Mutations in a nanobody designed against the SufBD protein

The target is the SufBD protein from Bacillota.

Target sequence: MDRLSDMLDSDNSYIRTRRLTLLAYNAKWDKDYKIDEVIDKYLKHITDVKLITARQCIKLLPIIAKHKPELKSDILSKLHKADISIYEDSMQSLVYKDIQKSLKVIQKS

Starting nanobody, numbered sequentially along the chain: DVQLQASGGGSVQAGGSLRLSCVASQNIDKFINLGWYRQVPGSQRERVALIQLGTTFYAGSVEGRFTISRDNAKNSIYLQMNNLKPEDSAVYYCRAVSGTGYWGQGTQVTVSS

The two are predicted to dock like this:
Amino acid sequence: MDRLSDMLDSDNSYIRTRRLTLLAYNAKWDKDYKIDEVIDKYLKHITDVKLITARQCIKLLPIIAKHKPELKSDILSKLHKADISIYEDSMQSLVYKDIQKSLKVIQKS
Amino acid sequence: DVQLQASGGGSVQAGGSLRLSCVASQNIDKFINLGWYRQVPGSQRERVALIQLGTTFYAGSVEGRFTISRDNAKNSIYLQMNNLKPEDSAVYYCRAVSGTGYWGQGTQVTVSS
């Protein structure tokens, strides 16, 4: 039904990452609330199985929160509740720093 | 290098309680993750409880019965285990992560029916 939703669920991490990126950069023009419709699927990628996809998702969330203030509370909640212990110990600090940076940007906006 | 010393295990009847302690050799403020894991012989170590950035996570099998906590002044993390069941019997390990992961030596918990 919704090709946007299907691409967020793709088995290919490059497809997932590209779709996350495109949605965020089109947030200010989302007149039809397409991002709002798929936000739950979007936010699942905060802890994507692929580290690179998760980090990109986290880094993009401030753009979405800026242009979609009605989603800010849900974004903040999911960032605070992200279980990053699923990643290797050395990688957890990278994801932690990304989360903290995005939280600070969103909370100040 | 960080040392973690786990203690507080023992034998208890089903329905009983135990409190595990883990003392770190350094200030625990720096760790991203502080947690408790358990292992029965022949199985993989499983996560029981985690503190991450002030948020707690629990395995479904222990939620509502176990409580993880920390005391920064004592460089310690704790696991309060209530309403213990025979299937909770395991060696319990504390873990701390800040770029590198550190494990305690473990403390045995044995719950008899």

All structures and effects described here are predictions from a structural model, plausible but untested by experiment.

The first step puts histidine in place of Arg95 in the binder's CDR3, which would seem to leave predicted affinity about where it was. The arginine's salt bridge with target Asp89 becomes a hydrogen bond. Binder Val97 gains contact with target Gln92, while contacts with target His80, Lys81 and Ser90 lapse. The starting design remains the incumbent, the best design so far and the basis for the next step.

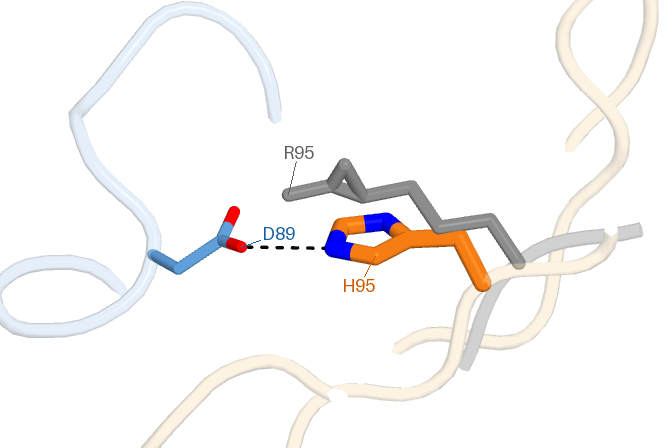
Histidine in place of binder Arg95 beside target Asp89, with the old side chain gray, the new one orange and the target blue. Dashes in these pictures mark polar contacts in a single prediction; only those that persist from model to model count as bonds in the text.

Histidine in place of Leu53 in CDR2, with glutamate in place of Val97 in CDR3, appears highly detrimental to predicted binding. The original side chains rest against target Tyr96 and Asp89, respectively, and the variant cannot be placed reliably. Glutamate may be repelled by Asp89, although either mutation could be responsible. Neither is kept.

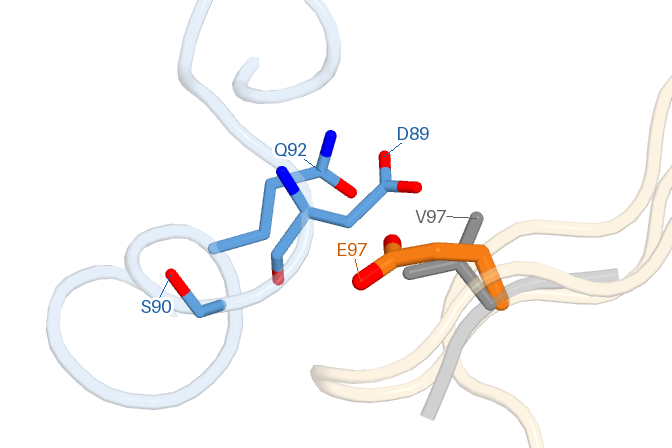
Glutamate in place of binder Val97, overlaid on the incumbent's pose near target Asp89, Ser90 and Gln92.

When isoleucine in place of Arg95 and tyrosine in place of Gly101 are introduced in CDR3, the modelled complex is much weaker. Both original residues engage target Asp89, the arginine by its charge and the glycine through its backbone. No dependable pose emerges, perhaps because isoleucine offers the carboxylate no polar partner and tyrosine crowds it. The incumbent stands.

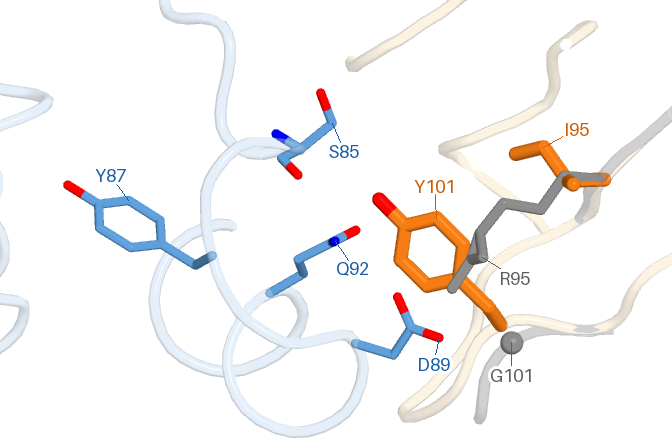
Isoleucine and tyrosine in place of binder Arg95 and Gly101, overlaid on the incumbent's pose near target Ser85, Tyr87, Asp89 and Gln92.

It would seem that threonine in place of Leu50 in CDR2, again with tyrosine in place of Gly101, leaves predicted affinity far lower. Leu50 only grazes target Asp83 and Ser85, whereas the Gly101 backbone bonds to target Asp89. The variant has no trustworthy pose and is dropped. Suspicion falls on the recurring tyrosine, but this step does not isolate it.

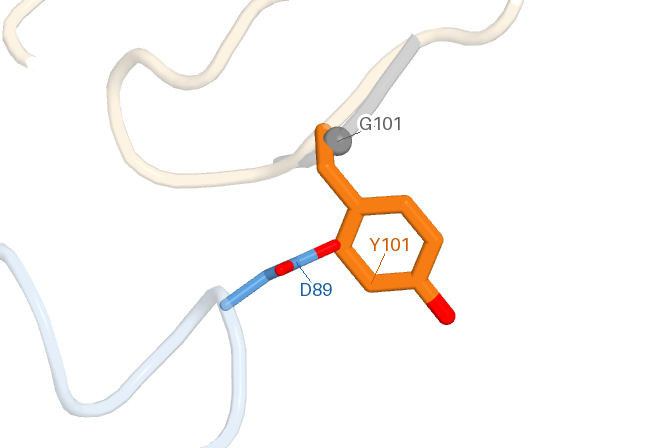
Tyrosine in place of binder Gly101, overlaid on the incumbent's pose beside target Asp89.

Isoleucine in place of Leu50, with phenylalanine in place of Arg95, appears severely detrimental to binding in the model. Phenylalanine cannot reproduce the salt bridge to target Asp89 or hydrogen-bond as histidine does, and isoleucine changes the branching near target Asp83 and Ser85. Without a reliable pose these explanations remain inferences, and the pair is discarded.

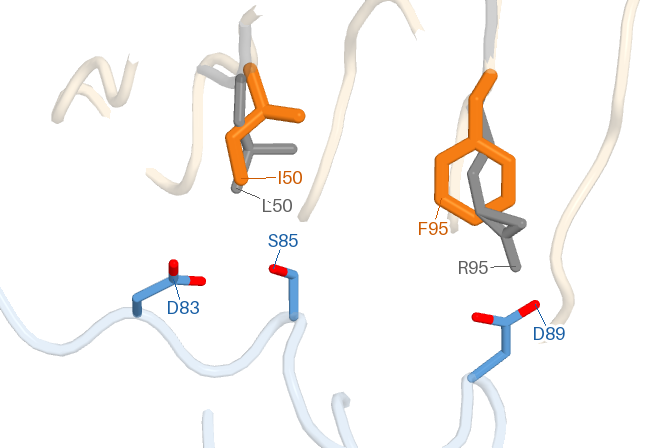
Isoleucine and phenylalanine in place of binder Leu50 and Arg95, overlaid on the incumbent's pose near target Asp83, Ser85 and Asp89.

When CDR2 receives phenylalanine in place of Leu53 and valine in place of Thr55, the predicted complex is tighter. Phe53 keeps the leucine's contact with target Tyr96 and also reaches target Gln100. Val55 gives up the threonine's hydrogen bond to the backbone of target His80, and binder Phe57 loses contact with target Lys81. The broader aromatic surface plausibly outweighs these losses, though the two mutations are not separated. Both enter the incumbent.

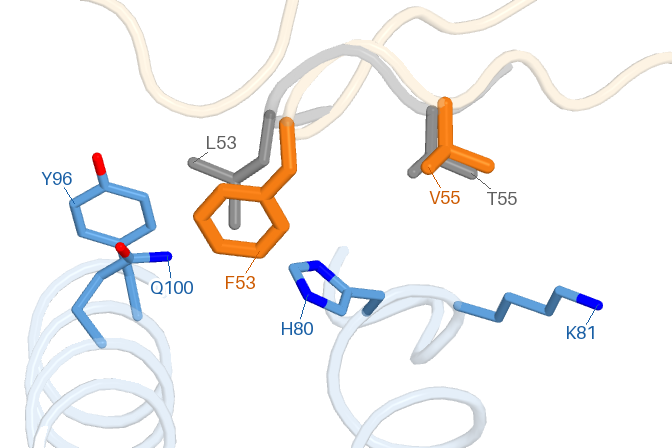
Phenylalanine and valine in place of binder Leu53 and Thr55, with target His80, Lys81, Tyr96 and Gln100.

Histidine in place of Arg95, now with aspartate in place of Gly99 in CDR3, would seem to leave computed affinity higher. His95 again exchanges the salt bridge with target Asp89 for a hydrogen bond, and binder Val97 again gains target Gln92. Asp99 only brushes target Asp89, Ser90 and Ser93, and the backbone bonds from binder positions 99 and 101 disappear. Histidine alone is neutral in the starting design, so the aspartate or the altered background may matter, but the contacts do not explain the gain. Both mutations are carried forward.

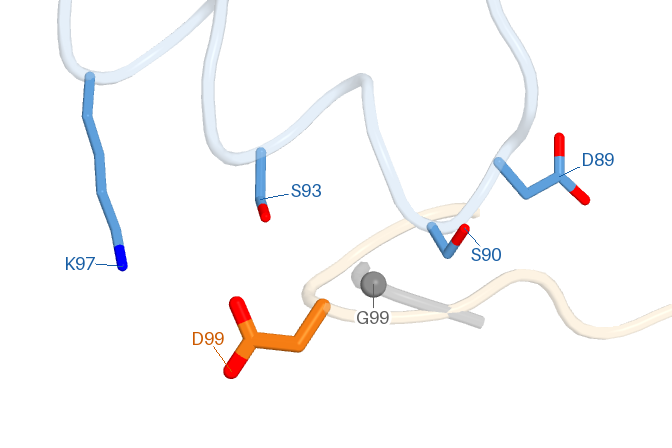
Aspartate in place of binder Gly99, with target Asp89, Ser90, Ser93 and Lys97.

Serine in place of Val97 appears strongly detrimental to predicted binding. The valine lies against target Asp89 and Gln92, and with serine the model finds no convincing arrangement. This single mutation suggests that a small polar side chain cannot replace valine's packing, even among polar neighbours. Val97 stays.

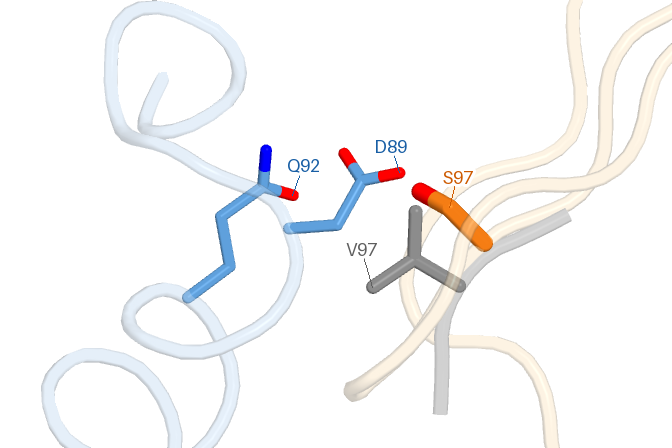
Serine in place of binder Val97, with target Asp89 and Gln92.

When valine in place of Phe53 and histidine in place of Asp99 are introduced, the modelled complex is essentially no different. Valine touches target Tyr96 as the phenylalanine does, and histidine skims target Asp89, Ser90 and Ser93 like the aspartate. Neither the ring nor the negative charge seems indispensable, unless opposing effects cancel. The incumbent is unchanged.

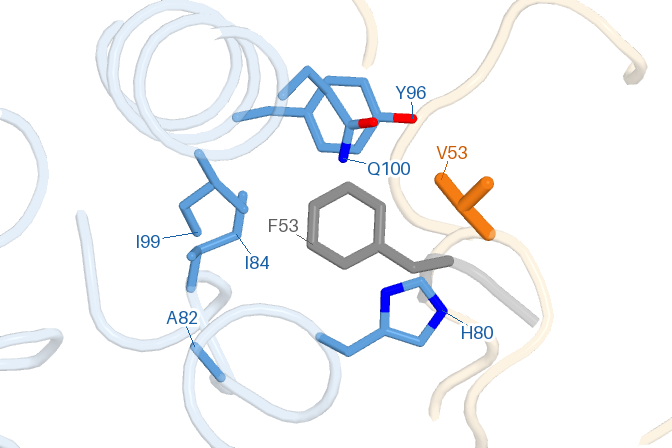
Valine in place of binder Phe53, with target residues including Ile84, Tyr96, Ile99 and Gln100.

It would seem that alanine in place of Leu50 leaves predicted affinity higher. The leucine makes only glancing contact with target Asp83 and Ser85, and alanine makes none that persists. Nearby, however, binder Ile32 gains packing against target Gln92, binder Asn33 bonds to target Ser85, and binder Gln52 trades its bond to the backbone of target Ala82 for one to Asp83. Removing bulk may let these neighbours settle against the target's loop. Ala50 joins the incumbent.

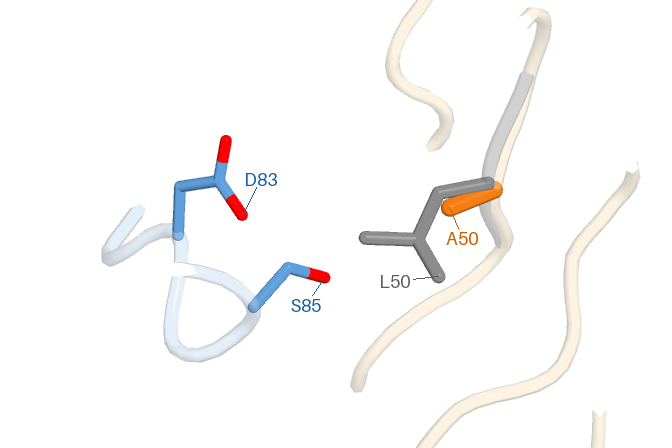
Alanine in place of binder Leu50, with target Asp83 and Ser85.

Histidine in place of Val97, with tyrosine in place of Thr100, appears very detrimental to computed binding. In the incumbent's CDR3, Val97 fits against target Asp89 and Gln92, while Thr100 lies at the fringe of target Asp89 and Ser90. The larger rings may not fit there, but the variant's pose is too uncertain to tell. Neither is retained.

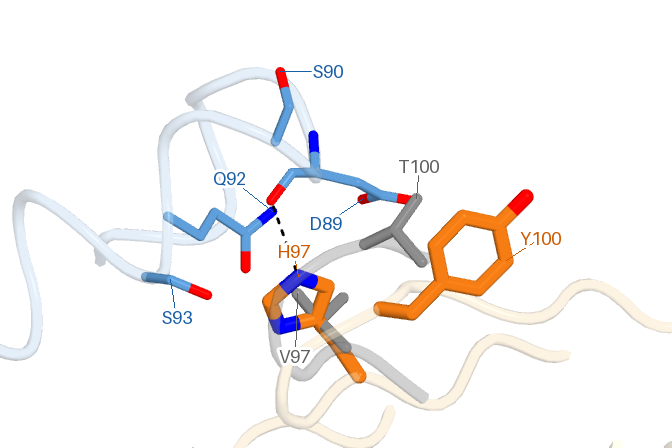
Histidine and tyrosine in place of binder Val97 and Thr100, with target Asp89, Ser90, Gln92 and Ser93.

When glutamine is introduced in place of Asn33 in CDR1, the predicted complex is weaker. Asparagine hydrogen-bonds to target Ser85 and Gln92, which glutamine scarcely contacts, and binder Gln52 lets go of target Asp83 and Ser85 and returns to the Ala82 backbone. The extra methylene probably carries the amide out of register with its partners. Asn33 is kept.

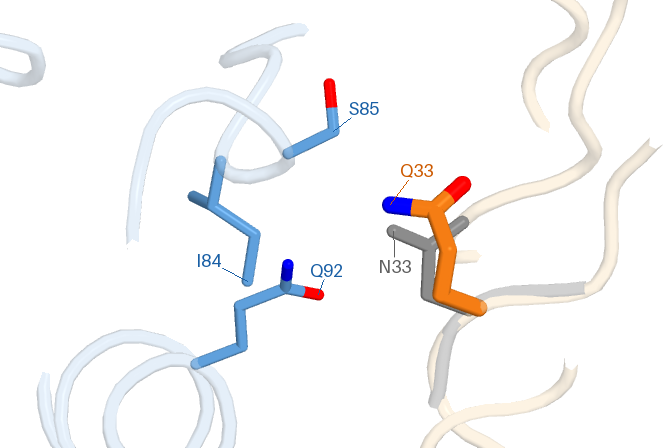
Glutamine in place of binder Asn33, with target Ile84, Ser85 and Gln92.

Aspartate in place of Gln52 and tyrosine in place of Phe57, both in CDR2, would seem to leave modelled affinity much lower. Gln52 bonds to target Asp83, Ser85 and the Ile84 backbone, and Phe57 leans on Asp83. In the variant the nanobody shifts, leaving Asp52 in marginal contact with target His80 and Tyr96, and Tyr57 with target Lys81. Binder Asn33 moves from target Ser85 to Tyr96 and binder Tyr37 bonds to target Asp83, while binder Ile32 loses target Gln92 and Ser93. A shorter, negative side chain near Asp83 could drive the shift. The incumbent stands.

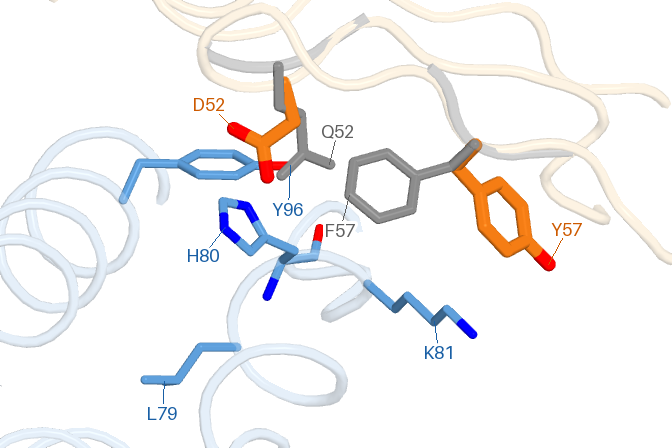
Aspartate and tyrosine in place of binder Gln52 and Phe57, with the earlier binder overlaid on the variant's pose near target Leu79, His80, Lys81 and Tyr96.

Isoleucine in place of both Phe53 and Val97 appears highly detrimental to predicted binding. In this incumbent Phe53 lies against target Ile84, Tyr96 and Ile99, of which Ile53 retains only Tyr96. Ile97 keeps the valine's partners, but binder Gln52 exchanges its bonds to target Asp83 and Ser85 for the Ala82 backbone and packing on Ile84. Reduced hydrophobic coverage may contribute, yet valine at position 53 is tolerated in an earlier pair, so added bulk at 97 may matter as well. Both mutations are dropped.

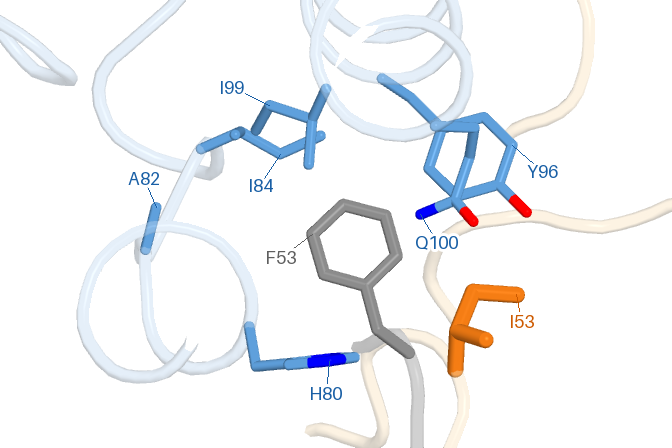
Isoleucine in place of binder Phe53, with target residues including Ala82, Ile84, Tyr96 and Ile99.

When CDR3 takes proline in place of Val97 and glutamine in place of Ser98, the computed complex is far weaker. Val97 sits against target Asp89 and Gln92, whereas Ser98 hardly reaches target Ser93. Proline may distort the loop by constraining its backbone, but there is no credible pose to confirm this or to exclude the glutamine. The pair is set aside.

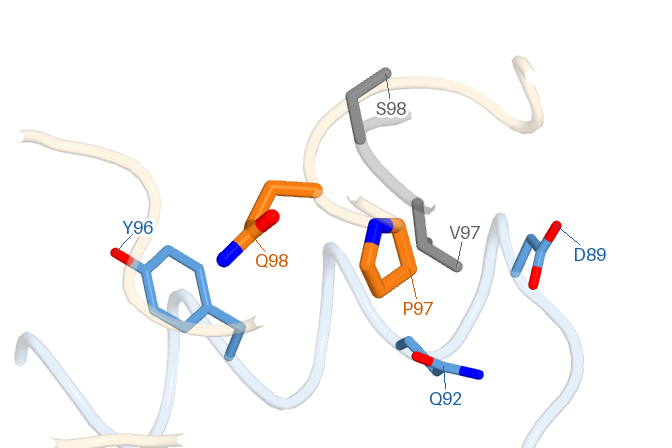
Proline and glutamine in place of binder Val97 and Ser98, with target Asp89, Gln92 and Tyr96.

It would seem that leucine in place of Asn33 leaves predicted affinity far lower. Leucine rests on target Ser85 but cannot form the asparagine's hydrogen bonds to Ser85 and Gln92. Binder Gln52 again slips from target Asp83 and Ser85 toward Ala82 and Ile84. Since the two side chains are of similar shape, the polar amide is probably what counts. Asn33 remains.

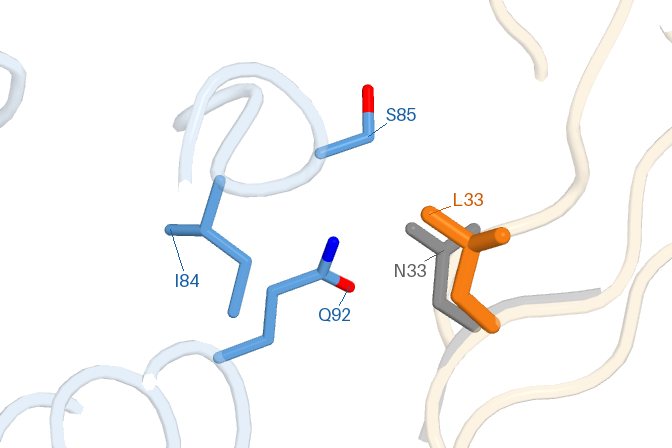
Leucine in place of binder Asn33, with target Ile84, Ser85 and Gln92.

Valine in place of Ile32 in CDR1, with asparagine in place of Gln52, appears strongly detrimental to modelled binding. Val32 preserves the contacts with target Gln92, Ser93 and Tyr96 and adds Ile84. Asn52 bonds to the backbone of target Ala82 and touches Ile84, but lacks the glutamine's bonds to Asp83, Ser85 and the Ile84 backbone. The shorter amide is the likelier cause, though it is not tested alone. Neither mutation is adopted.

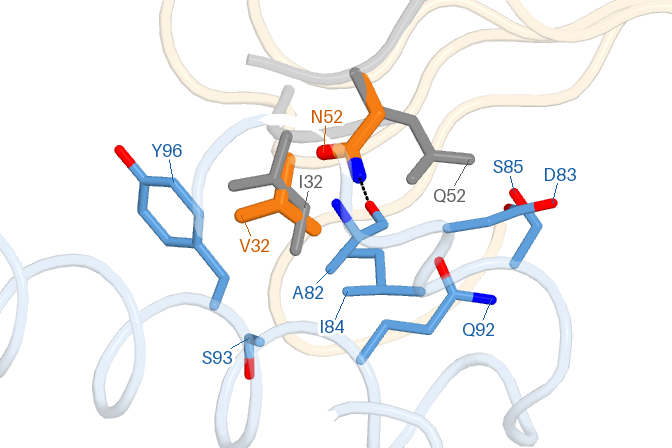
Valine and asparagine in place of binder Ile32 and Gln52, with target Ala82 to Ser85, Gln92, Ser93 and Tyr96.

The best design overall carries Ala50, Phe53, Val55, His95 and Asp99. It is predicted to bind far better than the starting nanobody, and its interface is modelled with confidence.

Final sequence: DVQLQASGGGSVQAGGSLRLSCVASQNIDKFINLGWYRQVPGSQRERVAAIQFGVTFYAGSVEGRFTISRDNAKNSIYLQMNNLKPEDSAVYYCHAVSDTGYWGQGTQVTVSS

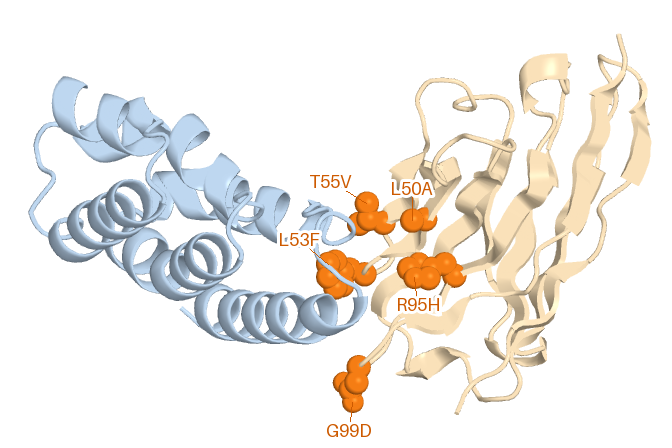
The whole final complex, with the target pale blue, the binder pale orange and the side chains that differ from the start as orange spheres.

The predictions favor a binder that meets the target's Asp83 to Ser85 loop with polar side chains of the proper length. Binder Asn33 links target Ser85 and Gln92, binder Gln52 bonds along the loop, and framework Arg47 forms a salt bridge with target Asp83 and a hydrogen bond with Ser85. Binder Phe57 covers Asp83, and a small residue at position 50 seems to give this network room.

Along the target's helical surface, the predictions favor hydrophobic packing, with binder Ile32 against target Gln92, Ser93 and Tyr96, binder Phe53 against target Ile84, Tyr96 and Ile99, and a compact valine at binder position 97 against target Asp89 and Gln92. Position 95 appears to need a polar partner for Asp89, either histidine or arginine.

The clearest things to avoid in the binder are glutamine or leucine at 33 and serine at 97. On the weaker evidence of paired mutations, the predictions also disfavor a shorter side chain at 52, a nonpolar one at 95, a larger or charged residue or proline at 97, and tyrosine at 101.